The target is an HTH domain-containing protein from Allobaculum.

Target sequence: MTRRRFTDEEIRLLEANPNTQFVSDSMIRFTQEFKDELWQALQNGSSPKAFFRNKGYDPKILGDSRIYNAADRLARKKAKQTVSPDQSKDVESLSAQIRSLKAELNALKKLSYWPIPGSRGTCHECTQQ

Starting nanobody, numbered sequentially rather than by an antibody scheme: QVQLVESGGGLVQPGGSLRLSCAASGSISSLKSVGWYRQAPGEQRESVASMFSGDRTYYADSVKGRFTISRDNAKNTVALQMNSLKPEDTAVYYCHAYGLENGRYQHYWGQGTQVTVSS

This is the structural model for those sequences.
Amino acid sequence: MTRRRFTDEEIRLLEANPNTQFVSDSMIRFTQEFKDELWQALQNGSSPKAFFRNKGYDPKILGDSRIYNAADRLARKKAKQTVSPDQSKDVESLSAQIRSLKAELNALKKLSYWPIPGSRGTCHECTQQ
Amino acid sequence: QVQLVESGGGLVQPGGSLRLSCAASGSISSLKSVGWYRQAPGEQRESVASMFSGDRTYYADSVKGRFTISRDNAKNTVALQMNSLKPEDTAVYYCHAYGLENGRYQHYWGQGTQVTVSS
């Protein structure tokens, strides 16, 4: 299972956000205006998480995976629409940056324990259990 | 044809207070949320405060502790008490509601009221 389901209360909070086009217990879809503004924010170096928070979304409800996947999907869509090599490079650079942030997030999630970096090399089970 | 009308904006000095009010020009039944958004010149519109059914509230980090949202369901009004105002609070403030009209849930926006925090 790649994503947890939204509770009924979470659905009510999400659907009340004017940037939400559709929400169910398993998916959320954002308005086109929101996606356009997200794209502009990404081009200006804003983090996807901060952008969602400023628009009234609680990252704890949406989850970091949904937030960064939405940004990645948008960047991939914009890359498909470009016909200029310079525009394509800019979109691919943003896509690579987003993928790097997703990889860091996934690595942190896989470390369920608090590791002691640099003192032991690798630690899969640390005393913080 | 429900419309939201904001009032209470104006010019205020830093550290001052304003109370915004928002009234509906018609009937919206089954309100799921009411709230306030703002947009400063050259910026995107951002969430300021919201009140959901069941009295759950949301406040942006930048206004928490200074702003208070309230509503009077009998009068279909929502208010935003803004204390300890700062120049960065300067913006057009929009009332927003999400509620049921003619069998469908819809979003409603006001036309905005200007708040300017300056000496």
């Amino acid at each position: 299972m790649t994503r947890r389901r939204f509770t009924d209360e979470e659905i009510r909070l999400l659907e009340a956000n004017p940037n939400t086009q559709f929400v169910s217990d398993s998916m959320i879809r954002f308005t086109q205006e929101f996606k356009d503004e997200l794209w502009q924010a990404l081009q200006n170096g804003s983090s996807p998480k901060a952008f969602f928070r400023n628009k009234g979304y609680d990252p704890k409800i949406l989850g970091d995976s949904r937030i960064y996947n939405a940004a990645d999907r948008l960047a991939r869509k914009k890359a498909k629409q470009t016909v200029s090599p310079d525009q394509s490079k800019d979109v691919e650079s943003l896509s690579a940056q987003i993928r790097s942030l997703k990889a860091e997030l996934n690595a942190l999630k896989k470390l369920s324990y608090w590791p002691i970096p640099g003192s032991r090399g690798t630690c899969h089970e640390c005393t913080q259990q | 044809q429900v419309q939201l009308v904001e009032s209470g904006g104006g010019l205020v000095q830093p550290g001052g207070s304003l109370r915004l009010s928002c009234a509906a020009s018609g009937s919206i039944s089954s309100l799921k949320s009411v709230g306030w958004y703002r947009q400063a010149p050259g910026e995107q519109r951002e969430s300021v405060a919201s009140m959901f059914s069941g009295d759950r509230t949301y406040y942006a980090d930048s206004v928490k502790g200074r702003f208070t949202i309230s509503r009077d369901n009998a009068k279909n009004t929502v208010a935003l008490q803004m204390n300890s105002l700062k120049p960065e609070d300067t913006a057009v403030y929009y009332c927003h509601a999400y509620g049921l009209e003619n069998g469908r849930y819809q979003h409603y926006w006001g036309q905005g009221t200007q708040v300017t925090v300056s000496s």

All structures and binding effects described here are computed, and none has been measured.

Mutant 1 is D55G/Y98R/H107N, which, going by the prediction, probably leaves the binder gripping the target more tightly than the starting design. In the binder's CDR3, Y98 hydrogen-bonds to target E15 and rests against E15 and A16. R98 instead lies along target A16, N17 and P18 and bonds to the backbone of E15, N17 and T20, a role that suits arginine's long reach and many donors. N107 keeps the histidine's contact with target P18 and adds a bond to its backbone, while CDR2 position 55 has no steady contact in either form.

Elsewhere, binder K32 meets target A16, binder S33 bonds to the A16 backbone, and binder Y105 bonds to target E15. The richer hydrogen bonding plausibly explains the gain, though no single mutation can be credited. All three are carried forward.

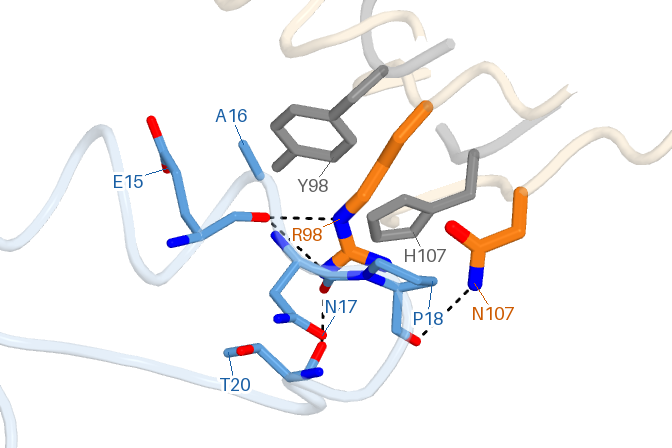
Y98R and H107N beside target E15, A16, N17, P18 and T20, with old side chains in gray, new ones in orange and target residues in blue. The close-ups each come from a single predicted structure, whose polar contacts are dashed; the text counts only contacts that most of the models share.

Mutant 2, K32Y/R56T, is predicted to be very detrimental to binding relative to the best design so far. K32 in the binder's CDR1 forms a salt bridge with target E15 and touches A16, while R56 in CDR2 pairs with target E9 and leans on L13. The tyrosine only grazes E15, and the threonine only grazes E9. Removing positive charges that face acidic residues may be the cost, but the two mutations need not share it equally. Neither is kept.

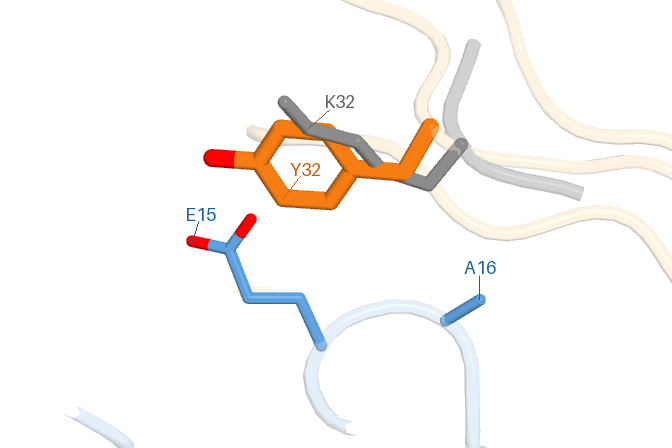
K32Y with target E15 and A16.

Mutant 3, F52N/Y58L/Y105F, is computed to perform worse against the target than the best design so far. In the binder's CDR2, F52 covers target L13 and A16, which the smaller asparagine hardly reaches, and position 58 shifts from target G56 to L13. In CDR3, F105 still lies against target E15 but lacks the hydroxyl to bond with it. Binder K32 also loses its close fit to E15 and A16, although binder S33 settles against A16. The losses are too scattered to assign, and the mutant is dropped.

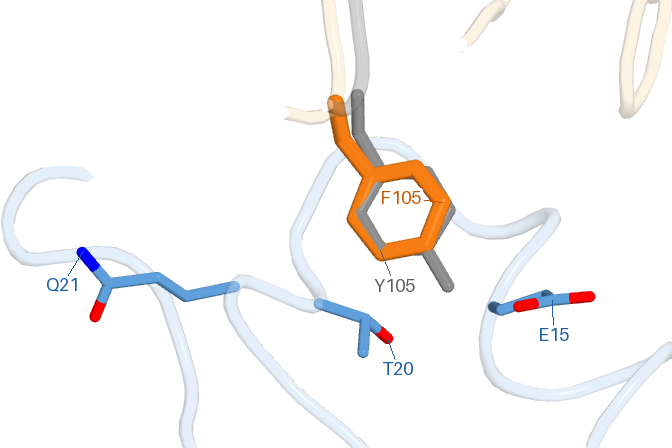
Y105F with target E15, T20 and Q21.

Mutant 4, F52M/R56S, leaves the binder's predicted hold on the target looser than that of the best design so far. M52 preserves the contacts with target L13 and A16. S56 trades the salt bridge to target E9 for a hydrogen bond and no longer reaches L13. At target A16, binder S33 gains contact and binder K32 loses it. Either the missing charge or the swap of a rigid ring for a flexible chain could be responsible, and both mutations are discarded.

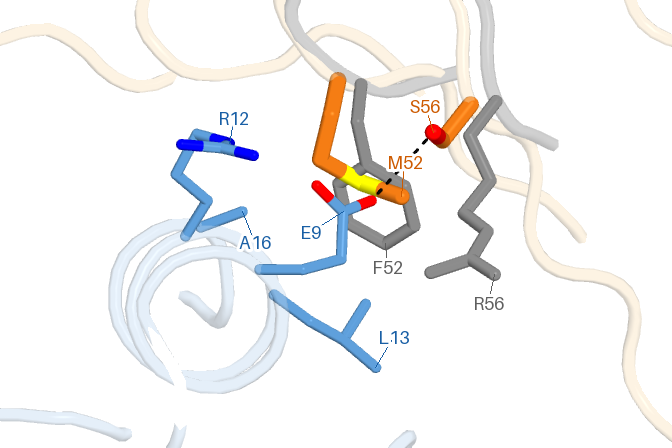
F52M and R56S with target E9, R12, L13 and A16.

Mutant 5 is Y105R/N107W, and the model says it greatly weakens the interface. In the best design so far, binder Y105 bonds to target E15 and binder N107 to the backbone of target P18. The mutant cannot be placed reliably on the target, so its contacts are unknown. Tryptophan may be too bulky for the asparagine's place beside P18, but that is only an inference. The pair is not kept.

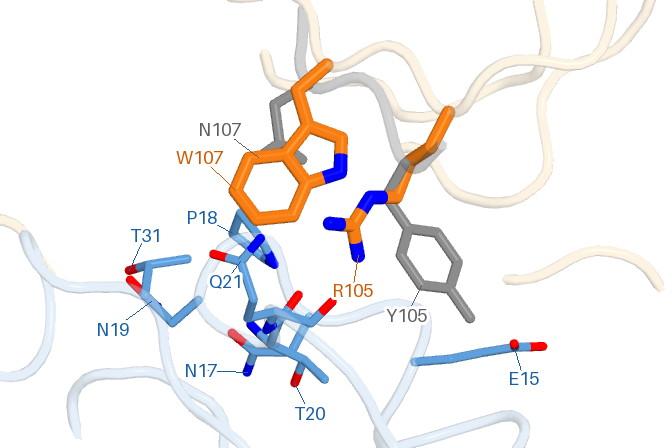
Y105R and N107W laid onto the earlier design's pose, near target E15, P18, T20 and Q21.

Mutant 6, S33N/F52L, probably leaves the binder attached less tightly than the best design so far, as modelled. In CDR1, N33 retains the serine's bond to the backbone of target A16 and also presses against that residue. L52 touches target R12 and L13, whereas the phenylalanine touches L13 and A16. Binder K32 slips off target A16 and binder R56 off target L13. These modest shifts do not clearly explain the decline, and the mutant is set aside.

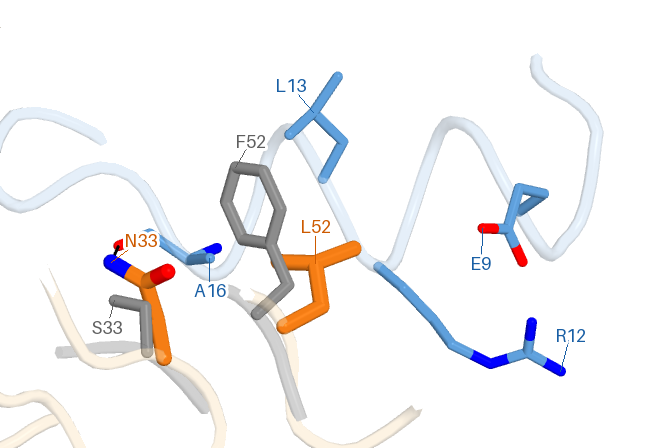
S33N and F52L with target E9, R12, L13 and A16.

Mutant 7, S33G/F52D, is predicted to perform better against the target than the best design so far. G33 gives up the bond to the backbone of target A16, and D52 sits against target R12 and L13. Binder R98 gains a bond to the backbone of target P18 and binder Y58 reaches target D58, while binder K32 and R56 lose their close contacts with A16 and L13, respectively.

An acidic side chain may suit the neighborhood of target R12, though no salt bridge appears, and glycine may give the loops room to settle. Their contributions cannot be separated. Both mutations are carried forward, on top of those from mutant 1.

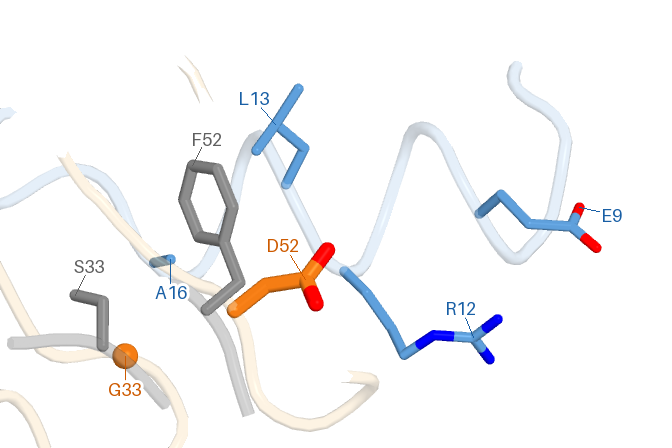
S33G and F52D with target E9, R12, L13 and A16.

Mutant 8, H96Y/Y105H, is expected to be about neutral for binding relative to the best design so far. In CDR3, Y96 stays against target P18 and adds a bond to the A16 backbone, while H105 keeps the bond to target E15 but loses Q21. Binder framework residue Y37 gains bonds to target N19 and the K55 backbone, and binder R56 pairs with target E9. The added polar contacts bring no clear benefit, perhaps because they replace comparable bonds to water. Neither mutation is adopted.

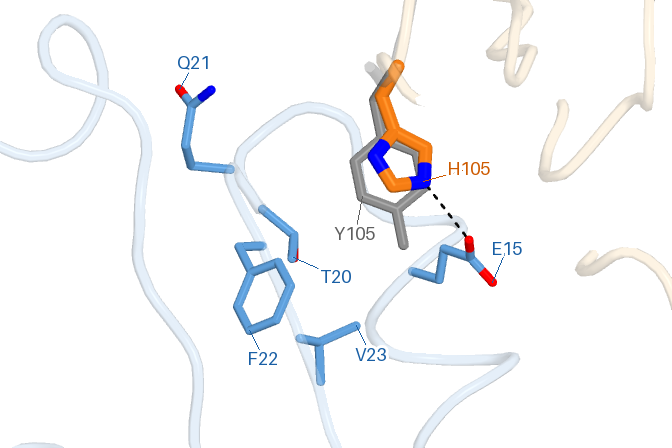
Y105H with target E15, T20, Q21, F22 and V23.

Mutant 9, H96L/R98L, leaves the modelled hold on the target far looser than that of the best design so far. Before the change, binder H96 rests on target P18, and binder R98 bonds to the backbone of target E15, N17, P18 and T20. Afterward, no dependable pose emerges. A leucine side chain cannot donate hydrogen bonds, so loss of the arginine's network is a plausible cause, although H96L may contribute. The mutant is dropped.

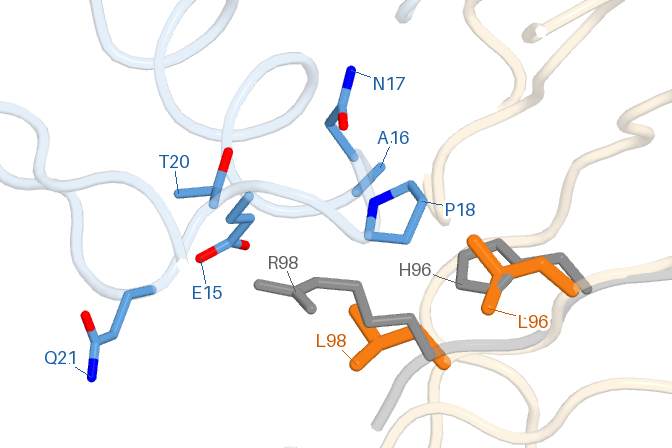
H96L and R98L laid onto the earlier design's pose, near target E15, A16, N17, P18 and T20.

Mutant 10 is K32R/R56T/Y105L, and the model says it leaves the interface about as strong as in the best design so far. R32 maintains the salt bridge to target E15. Binder R56 only skims the target by this stage, so threonine has little to lose. L105 gives up the tyrosine's bond to target E15 and its close contact with Q21, suggesting that these are dispensable, at least with arginine at binder position 32. The best design so far stands.

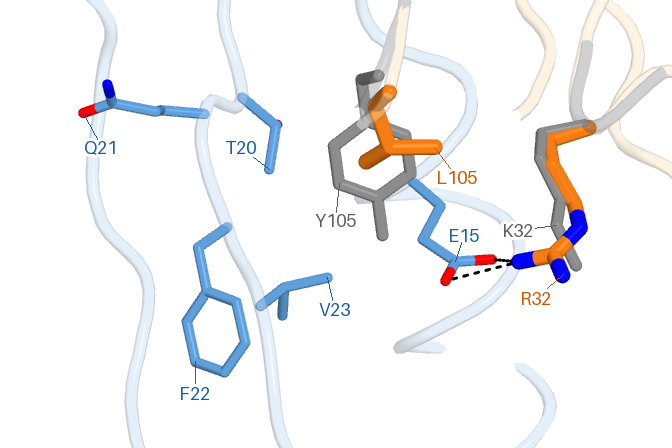
K32R and Y105L with target E15, T20, Q21, F22 and V23.

Mutant 11, Y58G/R98W, probably leaves the binder much less tightly bound, according to the prediction. In the best design so far, binder Y58 lies against target G56 and D58, and binder R98 bonds to the backbone around target P18. The mutant finds no convincing position on the target. Glycine removes the tyrosine's contact surface and tryptophan cannot reproduce arginine's spread of donors, so either could be at fault. Neither is kept.

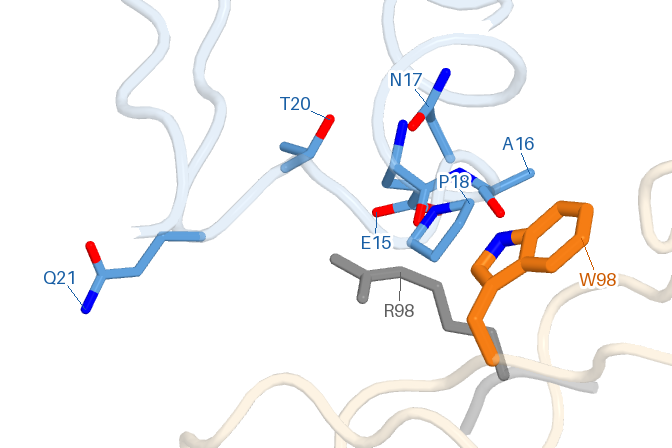
R98W laid onto the earlier design's pose, near target E15, A16, N17, P18 and T20.

Mutant 12, G33V/R98L, is computed to perform far worse against the target than the best design so far. Its placement is too uncertain to give new contacts. Leucine again removes the group through which binder R98 bonds to the target backbone, and a branched valine may crowd target A16, which binder G33 only brushes. R98L is shared with mutant 9, which points toward it without isolating it. The mutant is discarded.

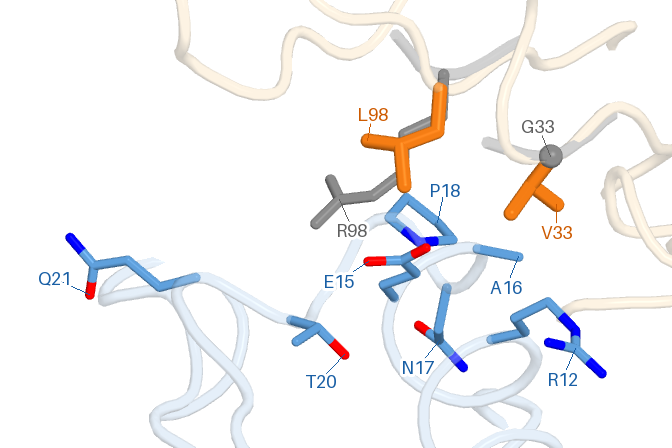
G33V and R98L laid onto the earlier design's pose, near target R12, E15, A16, N17 and P18.

Mutant 13, G33S/G54K, leaves the predicted hold on the target much looser than that of the best design so far. S33 recovers its bond to the backbone of target A16, but K54 in CDR2 puts a positive charge against target R12, which the glycine scarcely meets. Binder D52 loses target L13 and binder Y58 loses target D58, although binder R56 pairs with target E9. Charge repulsion is a reasonable explanation, and the serine may also undo part of mutant 7's gain. Both glycines stay.

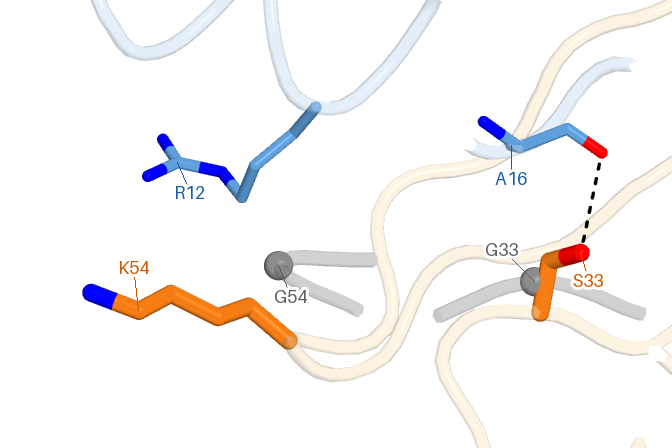
G33S and G54K with target R12 and A16.

Mutant 14 is G33P/S53A/R56Y, and the model says it sharply weakens the interface. The original residues make only glancing contacts: binder G33 with target A16, binder S53 with target R12, and binder R56 with target E9, E10 and L13. The mutant has no trustworthy pose, so contacts do not explain the result. Proline might force CDR1 out of a shape that glycine allows. None of the mutations is retained.

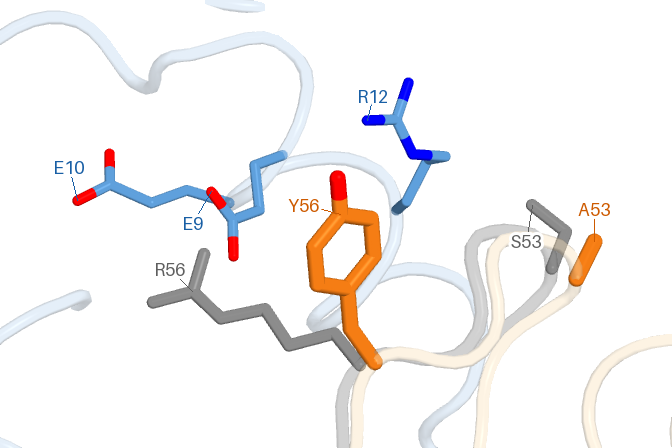
S53A and R56Y with target E9, E10 and R12.

Mutant 15, D52S/H96N, probably binds about as tightly as the best design so far, as modelled. S52 still touches target R12 and L13, and N96 still touches target P18. Binder R56 regains target L13, while binder K32 loses its salt bridge to target E15 and binder R98 its bond to the P18 backbone. Those interactions appear expendable in this setting, as does the negative charge at binder position 52. The mutations are not carried forward.

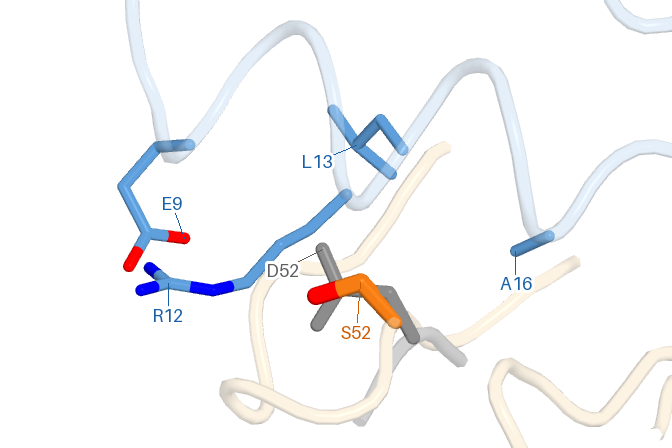
D52S with target E9, R12, L13 and A16.

Mutant 16, S53A/G54A, is predicted to be roughly neutral for binding relative to the best design so far. In CDR2, A53 loses the serine's faint contact with target R12, whereas A54 now rests against it, and binder R56 forms a salt bridge with target E9. A small, uncharged side chain thus seems acceptable at binder position 54, consistent with lysine's charge or size being a problem in mutant 13. The best design so far is unchanged.

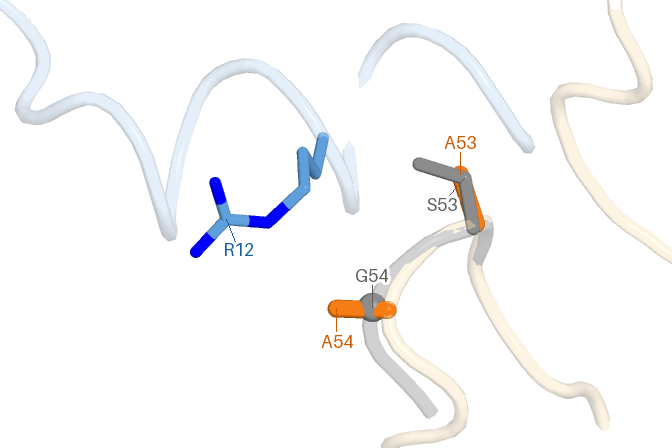
S53A and G54A with target R12.

Mutant 17, D52F/R98L, is modelled as performing far worse against the target than the best design so far. It replaces the aspartate beside target R12 and L13 and the arginine that bonds around target P18, and it yields no reliable complex. Phenylalanine at binder position 52 is compatible with a defined interface in earlier designs, albeit alongside S33, so suspicion falls mainly on R98L. The mutant is dropped.

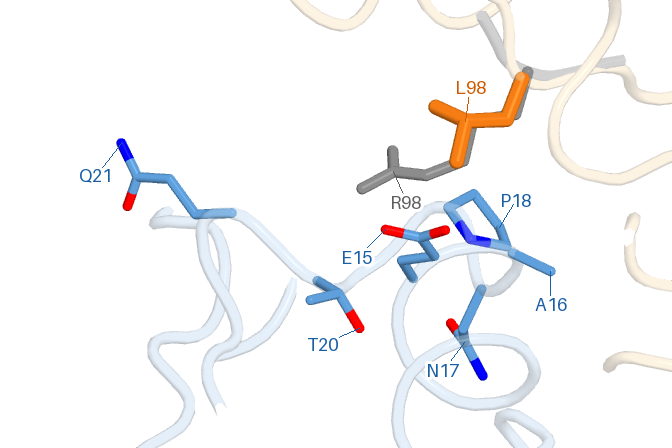
R98L laid onto the earlier design's pose, near target E15, A16, N17, P18 and T20.

Mutant 18, K32Y/R56L/Y105G, leaves the computed hold on the target far looser than that of the best design so far. Y32 touches target E15 but cannot form a salt bridge, G105 loses target E15 and Q21 altogether, and L56 lacks even the arginine's light contacts. Binder R98 also loses its fit against target N17 and P18 and its bond to the P18 backbone. Mutant 10 changes the same positions without clear cost, so the damage here may come from removing both polar partners of E15, or from glycine loosening CDR3. These mutations are not kept.

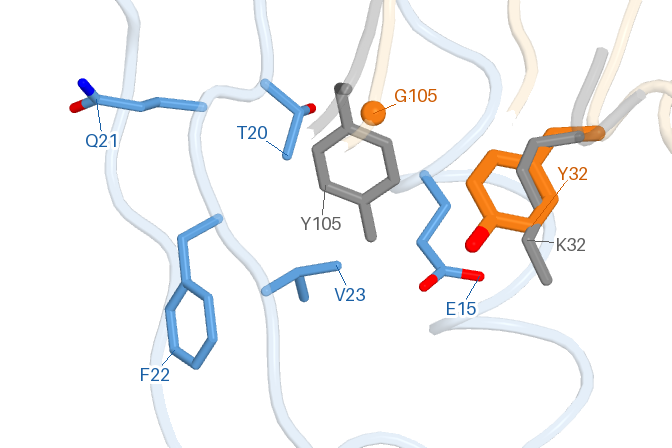
K32Y and Y105G with target E15, T20, Q21, F22 and V23.

The best design overall is mutant 7, which carries S33G/F52D/D55G/Y98R/H107N. It is predicted to bind far better than the starting design, and its interface is modelled with confidence.

Final sequence: QVQLVESGGGLVQPGGSLRLSCAASGSISSLKGVGWYRQAPGEQRESVASMDSGGRTYYADSVKGRFTISRDNAKNTVALQMNSLKPEDTAVYYCHARGLENGRYQNYWGQGTQVTVSS

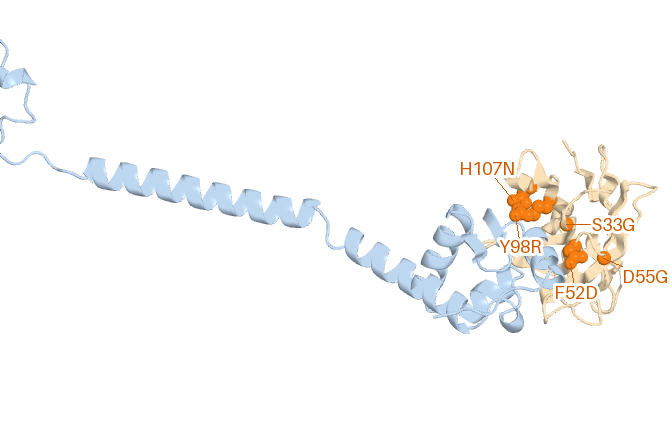
The whole final complex, with the target in pale blue, the binder in pale orange and side chains that differ from the start as orange spheres.

The predictions chiefly favor a binder that hydrogen-bonds to the target backbone between E15 and T20 while surrounding P18. Arginine at binder position 98 and asparagine at 107 supply those bonds, and binder Y37, H96 and W109 gather around the proline. Every mutant replacing R98 with leucine or tryptophan fares far worse, though each also carries another mutation. The binder's framework adds a patch that no mutant tests, with Q44 through S47 meeting target E37, Q40, N54 and K55.

Opposite target E15, the predictions favor lysine or arginine at binder position 32, while position 105 accepts tyrosine, histidine or leucine in the combinations tried. Near target R12, L13 and A16, they favor glycine at binder position 33 together with a small polar residue, aspartate or serine, at 52, and glycine or alanine at 54. Binder Y58 is best retained against target G56 and D58, whereas the salt bridge from binder R56 to target E9 appears optional. The changes to avoid, all inferred from combined mutations, are hydrophobic replacements for binder R98, tyrosine at 32, valine or proline at 33, tryptophan at 107, a positive charge beside target R12, and leaving target E15 without a polar partner.